Antibody substitutions against a Deinococcus excisionase-family protein

The surface this antibody Fv covers runs along a helix, around the small, polar residues at its end, and across an arginine-bearing loop to a patch of valine, proline and alanine. It belongs to a putative DNA binding domain protein of the excisionase family, from Deinococcus.

Target sequence: MTNHMTPLDTKDLTPMTDRTTLVPQVYTPKEAETLLRLSKNTVNALLNSGQLRAVRYGRKWLIPHAAIAEFLQAETQ

Starting binder: VH: QVQLQQSGTELMRPGASVKISCKAFGYTFDELAINWMKQRPGQGLDWIGYIIPLLDLATNNRKFKGKATLTVDRSSSTAYMELSSLTSEDSAVYYCARGEPGTRYFAYWGQGTLVTVSA VL: DIVLTQSPTYLAVSLGQRATISCRASESVNFYGIELMHWYQQKPGQPPKLLIYRASNLASGIPARFSGSGSRTDFTLTINPVETDDVATYYCQQDLRTPYTFGSGTKLEIK

A model of the two together, with the target as the first chain:
């Protein structure tokens, strides 16, 4: 398996059916409750305030994986 | 109808502290951040920070750490900003503002509070 | 911090003509295909008024003669045609990350 990223391989990386590359995932608010171990009310407040970044699609929140990572890295002080 | 009503003009001396208020009307106060901005005469806008009332969670621009303290009183739907150790550099109009849910751009602004610090 | 540089600082435009105001960000403000750049109008003695959000979306109650465009680091506010009511200072603002920052401002005048 040549997942190793040589200079030439990274330029030509065909999404090989996308099974070997990291693909950004999106989460629902309910999934974010589980991932962050936070209550529904807290997750809603973080979404509505913009503290947890998300994209609005229709009436639904779609929370990119990067937003979860960003939130977990935030300074608590 | 959404409205943010700020307290009136403050005439202050150097070294004092002042607390200005922002009372919210027409929406559920708890879940939406209140942001604060500073504007000195003839100058642009500086973002001071925000506070999320339900969480009592504030984040300040490093530029204002130690200068501005953000608080809320959820029972009166009022946000507060306290400015400490006032100097002439703190003379400005201060705004509170709110965005639509999930946004960090500001559709609703208070009328502004002028703070003047006389040397 | 993300620095927003506006140009020009002062802009004089004939009534009925087109005004173009530029905002350049020190780094891309794109978040998953969404441009996190916004525009405000401010008249003396008033708070800023939201004109354009997310680069190109017209805010509620704003006339269609205002428009926005751009991506990543380069953004433009266009007023066409310019009317007397448009005499004001214009600011861009990013919300990609804290501290949220505003541009230095562009004053529009009628010549």
């Amino acid at each position: 398996m040549t997942n190793h990223m040589t200079p030439l391989d990274t330029k030509d990386l065909t999404p090989m059916t996308d099974r070997t590359t990291l693909v950004p995932q999106v989460y629902t608010p309910k999934e974010a409750e589980t991932l962050l171990r936070l209550s529904k009310n807290t997750v809603n407040a973080l979404l509505n305030s913009g503290q947890l970044r998300a994209v609005r699609y229709g009436r639904k929140w779609l929370i990119p994986h990067a937003a979860i990572a960003e939130f977990l890295q935030a300074e608590t002080q | 109808q959404v409205q943010l009503q700020q307290s009136g003009t403050e005439l202050m001396r150097p070294g004092a502290s002042v607390k200005i208020s922002c009372k919210a009307f027409g929406y559920t106060f708890d879940e939406l951040a209140i942001n604060w901005m500073k504007q000195r005469p003839g100058q642009g806008l500086d973002w001071i920070g925000y506070i999320i009332p339900l969480l009592d969670l504030a984040t300040n621009n490093r530029k204002f750490k130690g200068k501005a303290t953000l608080t809320v009183d959820r029972s009166s739907s009022t946000a507060y900003m306290e400015l400490s150790s006032l100097t002439s550099e703190d003379s400005a109009v201060y705004y509170c503002a709110r965005g639509e849910p999930g946004t960090r751009y500001f559709a609703y602004w208070g009328q502004g509070t002028l703070v003047t610090v006389s040397a | 911090d993300i620095v927003l540089t506006q140009s020009p600082t002062y802009l004089a435009v004939s009534l009925g003509q087109r005004a173009t105001i530029s905002c350049r960000a020190s780094e891309s403000v794109n978040f998953y295909g969404i441009e996190l750049m916004h525009w405000y109008q401010q008249k003396p003695g008033q708070p800023p008024k939201l004109l354009i959000y997310r680069a190109s979306n017209l805010a509620s109650g704003i006339p269609a003669r205002f428009s926005g465009s751009g991506s990543r680091t380069d953004f433009t506010l266009t007023i066409n045609p310019v009317e007397t009511d448009d005499v004001a200072t214009y600011y861009c603002q990013q919300d990609l990350r804290t501290p949220y920052t505003f541009g230095s401002g562009t004053k529009l005048e009628i010549k």

Every structure and binding effect described here is computed rather than measured. Numbering is sequential along each chain, not by an antibody scheme. Each variant is built on, and compared with, the best design so far, called the template.

1. Q: Is light-chain F31→W a gain or a loss for binding? A: A predicted gain. In CDR-L1, phenylalanine rests against target R53 and P64. Tryptophan keeps those contacts and reaches target E70 with a hydrogen bond, while heavy-chain R104 settles against target R53. The larger ring and its NH donor plausibly explain the benefit. This variant becomes the template.

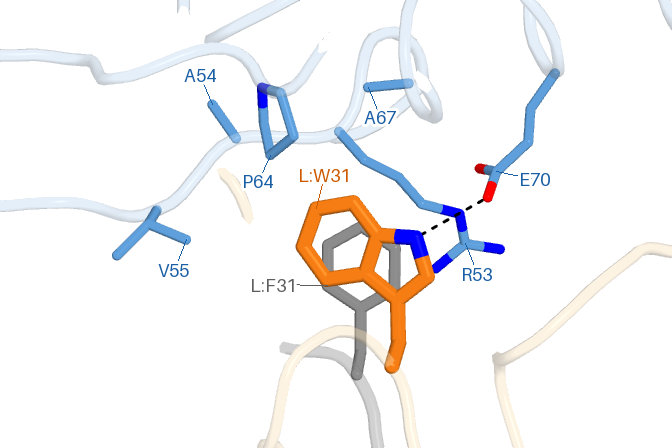
Light-chain F31→W near target R53, P64 and E70, with the old side chain gray, the new one orange and target residues blue. Each close-up shows one of several predicted models, with close polar atoms joined by dashes; the description keeps to bonds found in a majority of the models.

2. Q: How would binding shift with heavy-chain G102→S and R104→Y? A: It is predicted to weaken sharply. In the template's CDR-H3, G102 hydrogen-bonds backbone to backbone with target N48, and R104 bonds to the backbone of target G50. The variant cannot be placed reliably, so its contacts are unknown. Either substitution might disturb this closely fitted loop.

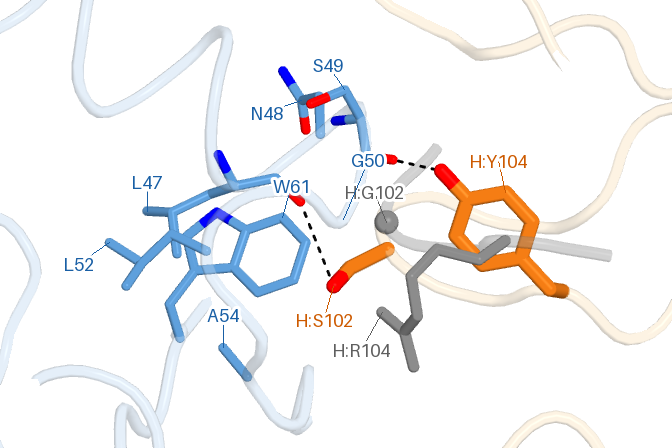
Heavy-chain G102→S and R104→Y beside target N48, G50 and W61.

3. Q: In what direction, if any, would heavy-chain Y50→N and L54→E move binding? A: Predicted binding stays about level. In CDR-H2, asparagine gives up tyrosine's hydrogen bond to target Q51, and light-chain Y100 loses its bond there too. Glutamate meets target A45, which leucine only grazes. The Q51 bonds may matter little, or the changes may cancel. The template is kept.

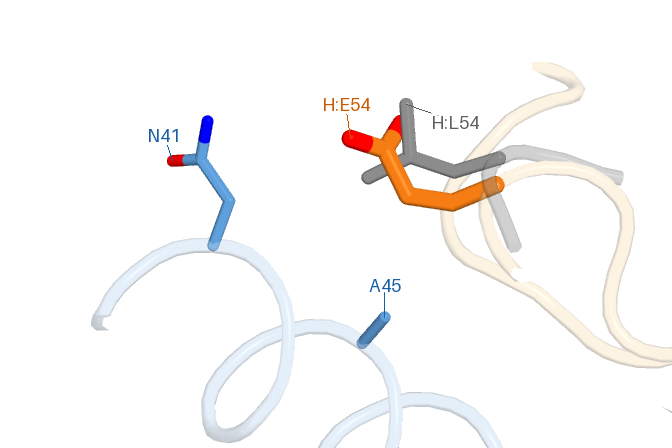
Heavy-chain L54→E beside target N41 and A45.

4. Q: With heavy-chain P101→S and light-chain L96→R, is binding stronger or weaker? A: Stronger, as modelled. In CDR-H3, serine hydrogen-bonds to target N48, which proline merely brushes. In CDR-L3, arginine retains the backbone bond to target R53 and, despite that nearby positive charge, forms a salt bridge with target E70. Light-chain W31 loses its E70 bond, while heavy-chain E31 gains a backbone bond to target S49. Either new polar side chain could be responsible, and both enter the template.

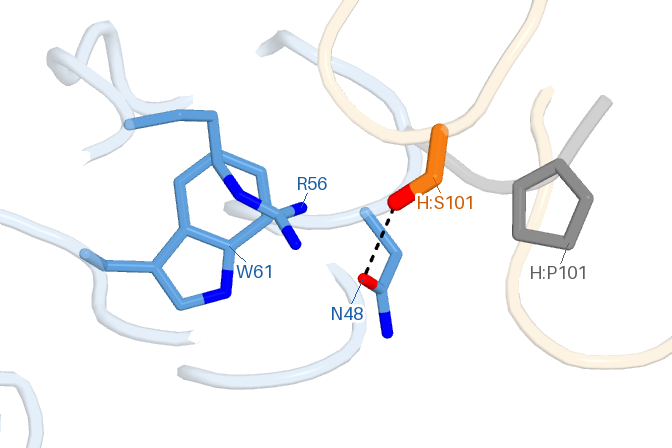
Heavy-chain P101→S with target N48, R56 and W61.

5. Q: Would heavy-chain G102→A and light-chain P99→L make the binder better? A: Probably not; the prediction is far worse. Alanine keeps the backbone bond to target N48 and touches target W61, but heavy-chain E31 loses its bond to target S49, and heavy-chain R104 its packing against target R53. Light-chain position 99 has no lasting target contact before or after. An added methyl or a lost proline could be reshaping the loops.

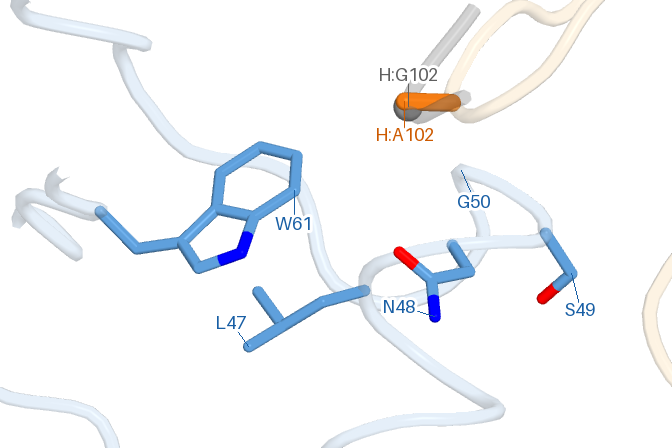
Heavy-chain G102→A near target N48, S49 and W61.

6. Q: Do heavy-chain A33→K and light-chain R96→K amount to a gain or a loss? A: A large computed loss. The template's A33, in CDR-H1, sits lightly against target S49, and R96 pairs with target E70. No dependable bound arrangement emerges for the variant. A long, charged lysine may not fit where alanine does, though a disrupted salt bridge could also contribute.

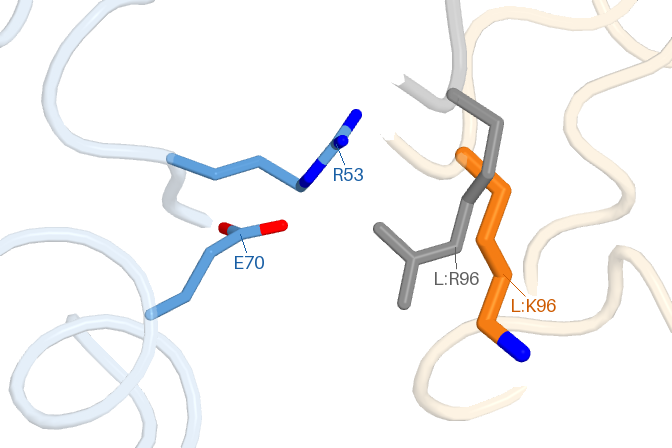
Light-chain R96→K beside target R53 and E70.

7. Q: How would binding shift if the binder took on heavy-chain E31→N? A: It is expected to stay much the same. This CDR-H1 glutamate hydrogen-bonds to target N48 and, through its backbone, to target S49. Asparagine only skims that part of the helix, which suggests that these bonds bring little net benefit. The template is unchanged.

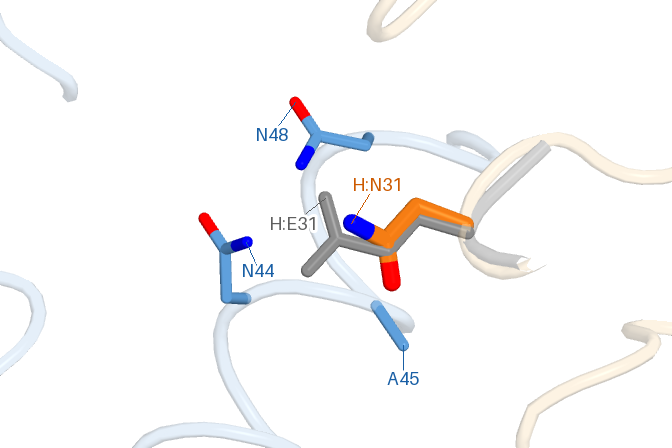
Heavy-chain E31→N with target N44, A45 and N48.

8. Q: Which way, if any, would heavy-chain S101→P and light-chain R96→Y move binding? A: Downward, by prediction. Proline loses serine's bond to target N48, and tyrosine keeps the backbone bond to target R53 but cannot form the salt bridge with target E70. Heavy-chain E31 also loses its bond to target S49. Light-chain W31 regains its E70 bond and heavy-chain L54 meets target N41, apparently without compensating. This supports the pair from variant 4 without separating their contributions.

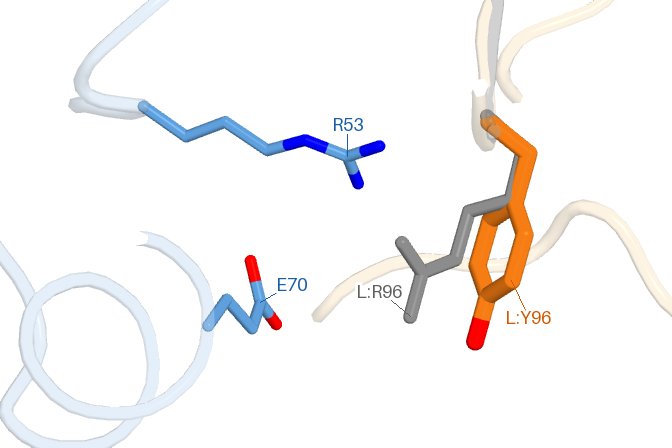
Light-chain R96→Y beside target R53 and E70.

9. Q: Which word fits binding with heavy-chain I52→M and G102→L, stronger or weaker? A: Weaker, by a wide predicted margin. In the template, I52 of CDR-H2 lies against target S49 and Q51, while G102 bonds to the backbone of target N48. The variant's position on the target is uncertain. Leucine may crowd that close backbone approach, but methionine could share the blame.

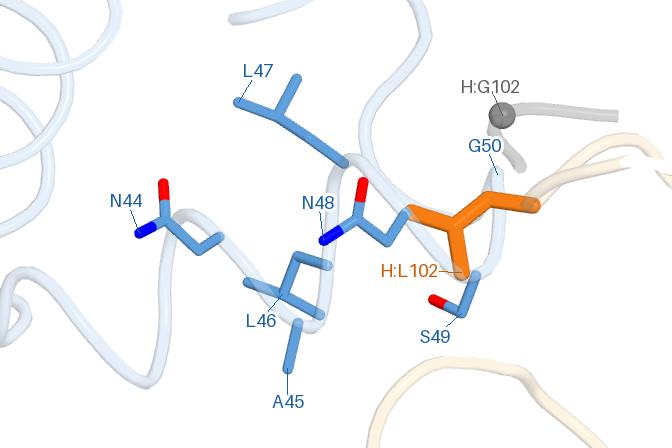
Heavy-chain G102→L, laid onto the template's pose, near target L47, N48 and S49.

10. Q: Would heavy-chain I52→E and T59→P improve the binder? A: Probably not; modelled binding is worse. Glutamate trades isoleucine's packing against target S49 and Q51 for contact with target A45 and a hydrogen bond to S49. Proline loses threonine's faint touch on target Q77. Heavy-chain E31 and Y50 also lose their hydrogen bonds to the target. Partly burying a charge may be costly, or proline may distort CDR-H2.

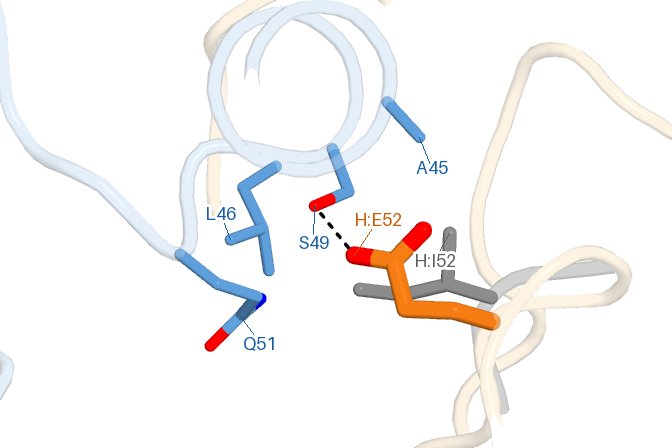
Heavy-chain I52→E among target A45, L46, S49 and Q51.

11. Q: Is heavy-chain E31→M with light-chain W31→I a gain or a loss? A: A large predicted loss. The template's glutamate bonds to target N48 and S49, and its tryptophan spreads across target R53, A54, V55 and P64. The variant yields no trustworthy complex to compare. Since variant 7 shows that the glutamate is replaceable, losing the broad ring is the likelier cause, although methionine is untested alone.

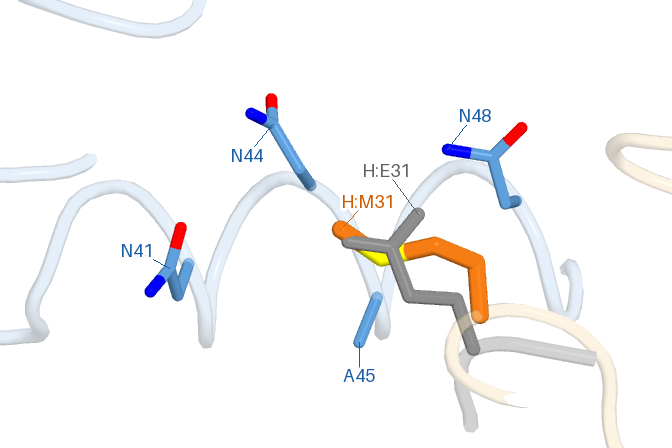
Heavy-chain E31→M near target N41, N44, A45 and N48.

12. Q: How would binding respond to heavy-chain T103→D and light-chain W31→F? A: It is computed to weaken greatly. Phenylalanine still meets target R53 and P64 but no longer covers target A54 and V55. In CDR-H3, threonine and aspartate alike make only glancing contact around target S49, yet heavy-chain E31 loses its bonds to target N48 and S49. A penalty for the smaller ring agrees with variant 1, and the new negative charge may add to it.

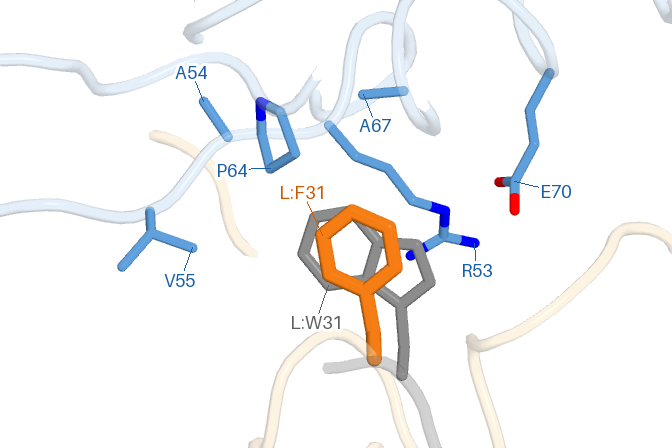
Light-chain W31→F with target R53, A54, V55 and P64.

13. Q: In what direction, if any, would heavy-chain G102→L and R104→D move binding? A: Steeply downward, in the prediction. The template's bonds to the backbone of target N48 and G50 are again at stake, and the variant finds no convincing placement. Aspartate might seem a better neighbour than arginine for target R53, but any such advantage is apparently outweighed by its short reach, leucine's bulk, or both.

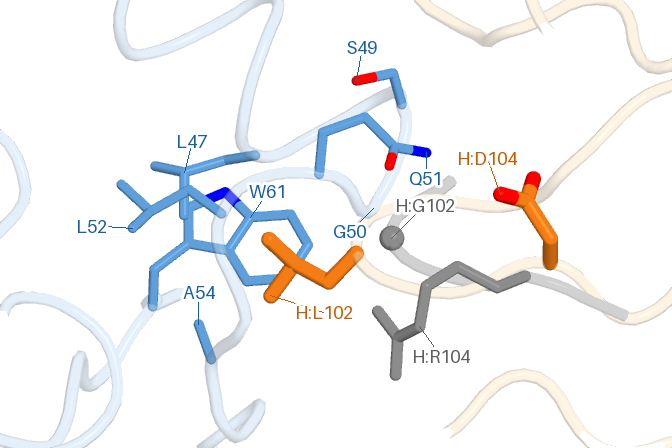
Heavy-chain G102→L and R104→D, laid onto the template's pose, near target S49, G50 and W61.

14. Q: With heavy-chain E31→V and Y50→N, is binding stronger or weaker? A: Stronger, as computed. Valine replaces glutamate's hydrogen bond to target N48 with packing against target A45 and N48, and keeps the backbone bond to target S49. As in variant 3, heavy-chain position 50 and light-chain Y100 lose their bonds to target Q51. Valine's compact, nonpolar fit on the helix is a plausible cause, though neither substitution is tested alone. Both join the template.

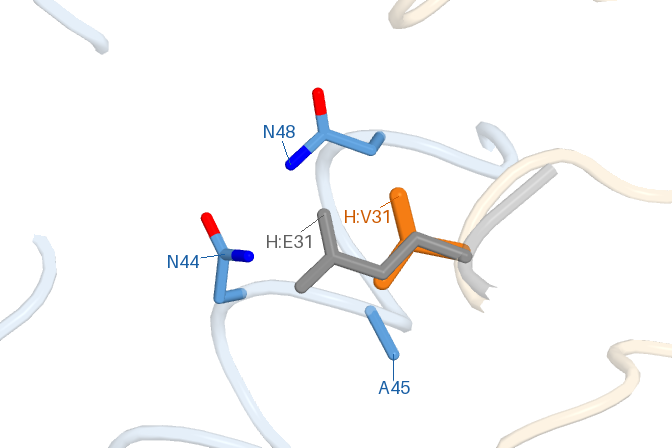
Heavy-chain E31→V beside target N44, A45 and N48.

15. Q: Would heavy-chain L55→Y and light-chain R96→K make the binder better? A: Probably not; it is predicted to be far worse. In CDR-H2, leucine nestles against target T42, A45 and L46, whereas tyrosine hydrogen-bonds to T42 and gives up L46. Lysine keeps the backbone bond to target R53 but loses the salt bridge with target E70. Heavy-chain A58 and T59 gain bonds to target Q77 and Q51, respectively. The added hydrogen bonds seem a poor exchange for the lost packing and charge pairing.

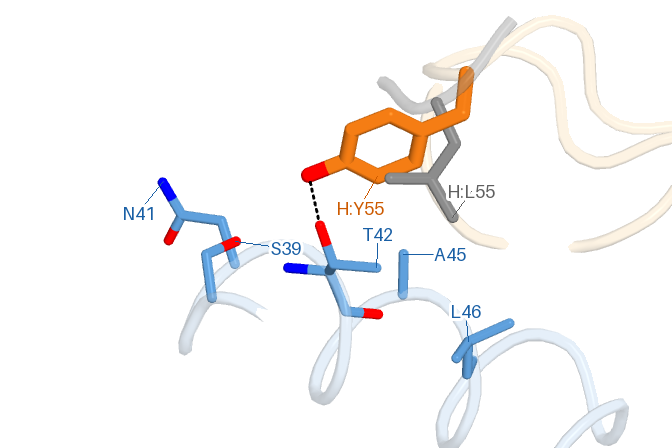
Heavy-chain L55→Y near target T42, A45 and L46.

16. Q: Would you call heavy-chain A33→V with L57→G a gain or a loss? A: A large modelled loss. Valine touches target S49 as alanine does, while glycine drops leucine's slight contact with target L46. Heavy-chain V31 loses its packing against target A45 and its bond to S49, and heavy-chain S101 loses a bond to target R56. Valine's bulk may displace neighbouring residues, or glycine may loosen CDR-H2.

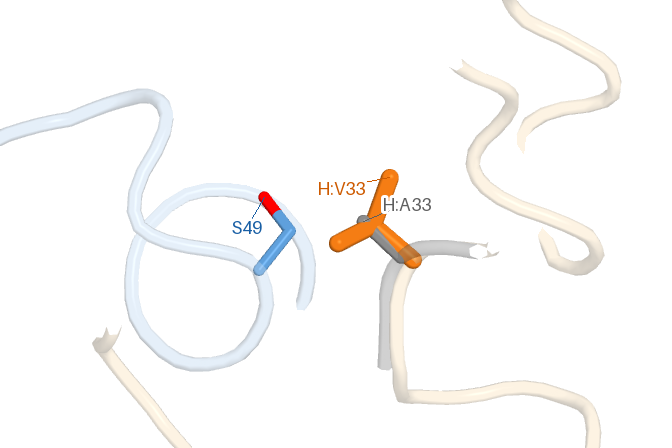
Heavy-chain A33→V beside target S49.

17. Q: How would binding shift with light-chain Y32→L? A: It is predicted to hold about steady. Either side chain rests on target P64 and A66, so this CDR-L1 site seems not to need a ring or hydroxyl. Next door, light-chain W31 trades contact with target V55 for target A67 and a bond to target E70. The template is kept.

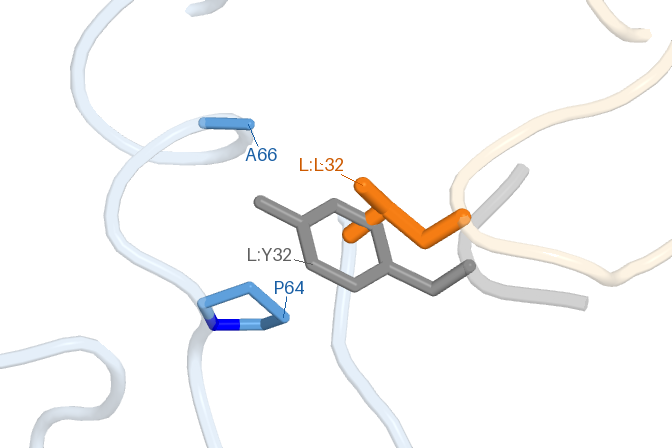
Light-chain Y32→L beside target P64 and A66.

The best design is variant 14, which carries heavy-chain E31→V, Y50→N and P101→S with light-chain F31→W and L96→R. Its predicted binding is far better than that of the starting design, and its interface is modelled with moderate confidence.

Final binder: VH: QVQLQQSGTELMRPGASVKISCKAFGYTFDVLAINWMKQRPGQGLDWIGNIIPLLDLATNNRKFKGKATLTVDRSSSTAYMELSSLTSEDSAVYYCARGESGTRYFAYWGQGTLVTVSA VL: DIVLTQSPTYLAVSLGQRATISCRASESVNWYGIELMHWYQQKPGQPPKLLIYRASNLASGIPARFSGSGSRTDFTLTINPVETDDVATYYCQQDRRTPYTFGSGTKLEIK

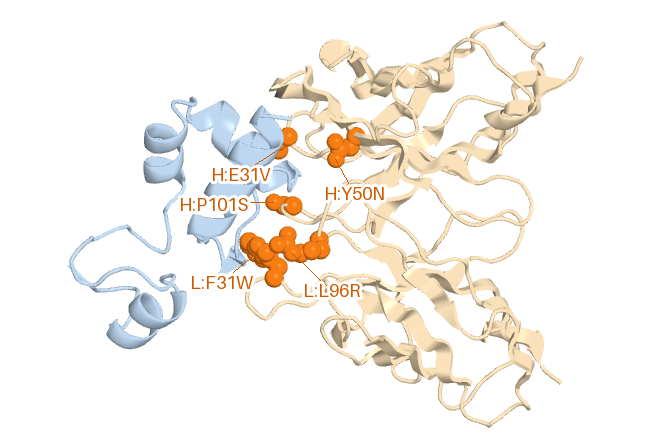
The whole final complex, with the target pale blue, the binder pale orange and the side chains that differ from the start as orange spheres.

On the light chain, the predictions favor a broad tryptophan at position 31 over target R53, A54, V55 and P64, the only improvement traced to a single substitution. They also favor arginine at 96, pairing with target E70, and accept tyrosine or leucine at 32. Light-chain D95, never varied, forms a salt bridge with target R53.

On the heavy chain, they favor nonpolar V31, I52 and L55 along the target's helix, small A33 and G102 at its end, a serine at 101 bonding to target N48 and R56, and a long arginine at 104 reaching the backbone of target G50. Hydrogen bonds to target Q51 appear dispensable.

The predictions argue against enlarging heavy-chain A33 or G102, putting a charge at heavy-chain 52, shrinking light-chain W31, and replacing heavy-chain R104 or light-chain R96, the latter even with lysine. Most of these warnings rest on paired substitutions, so each position's share remains uncertain.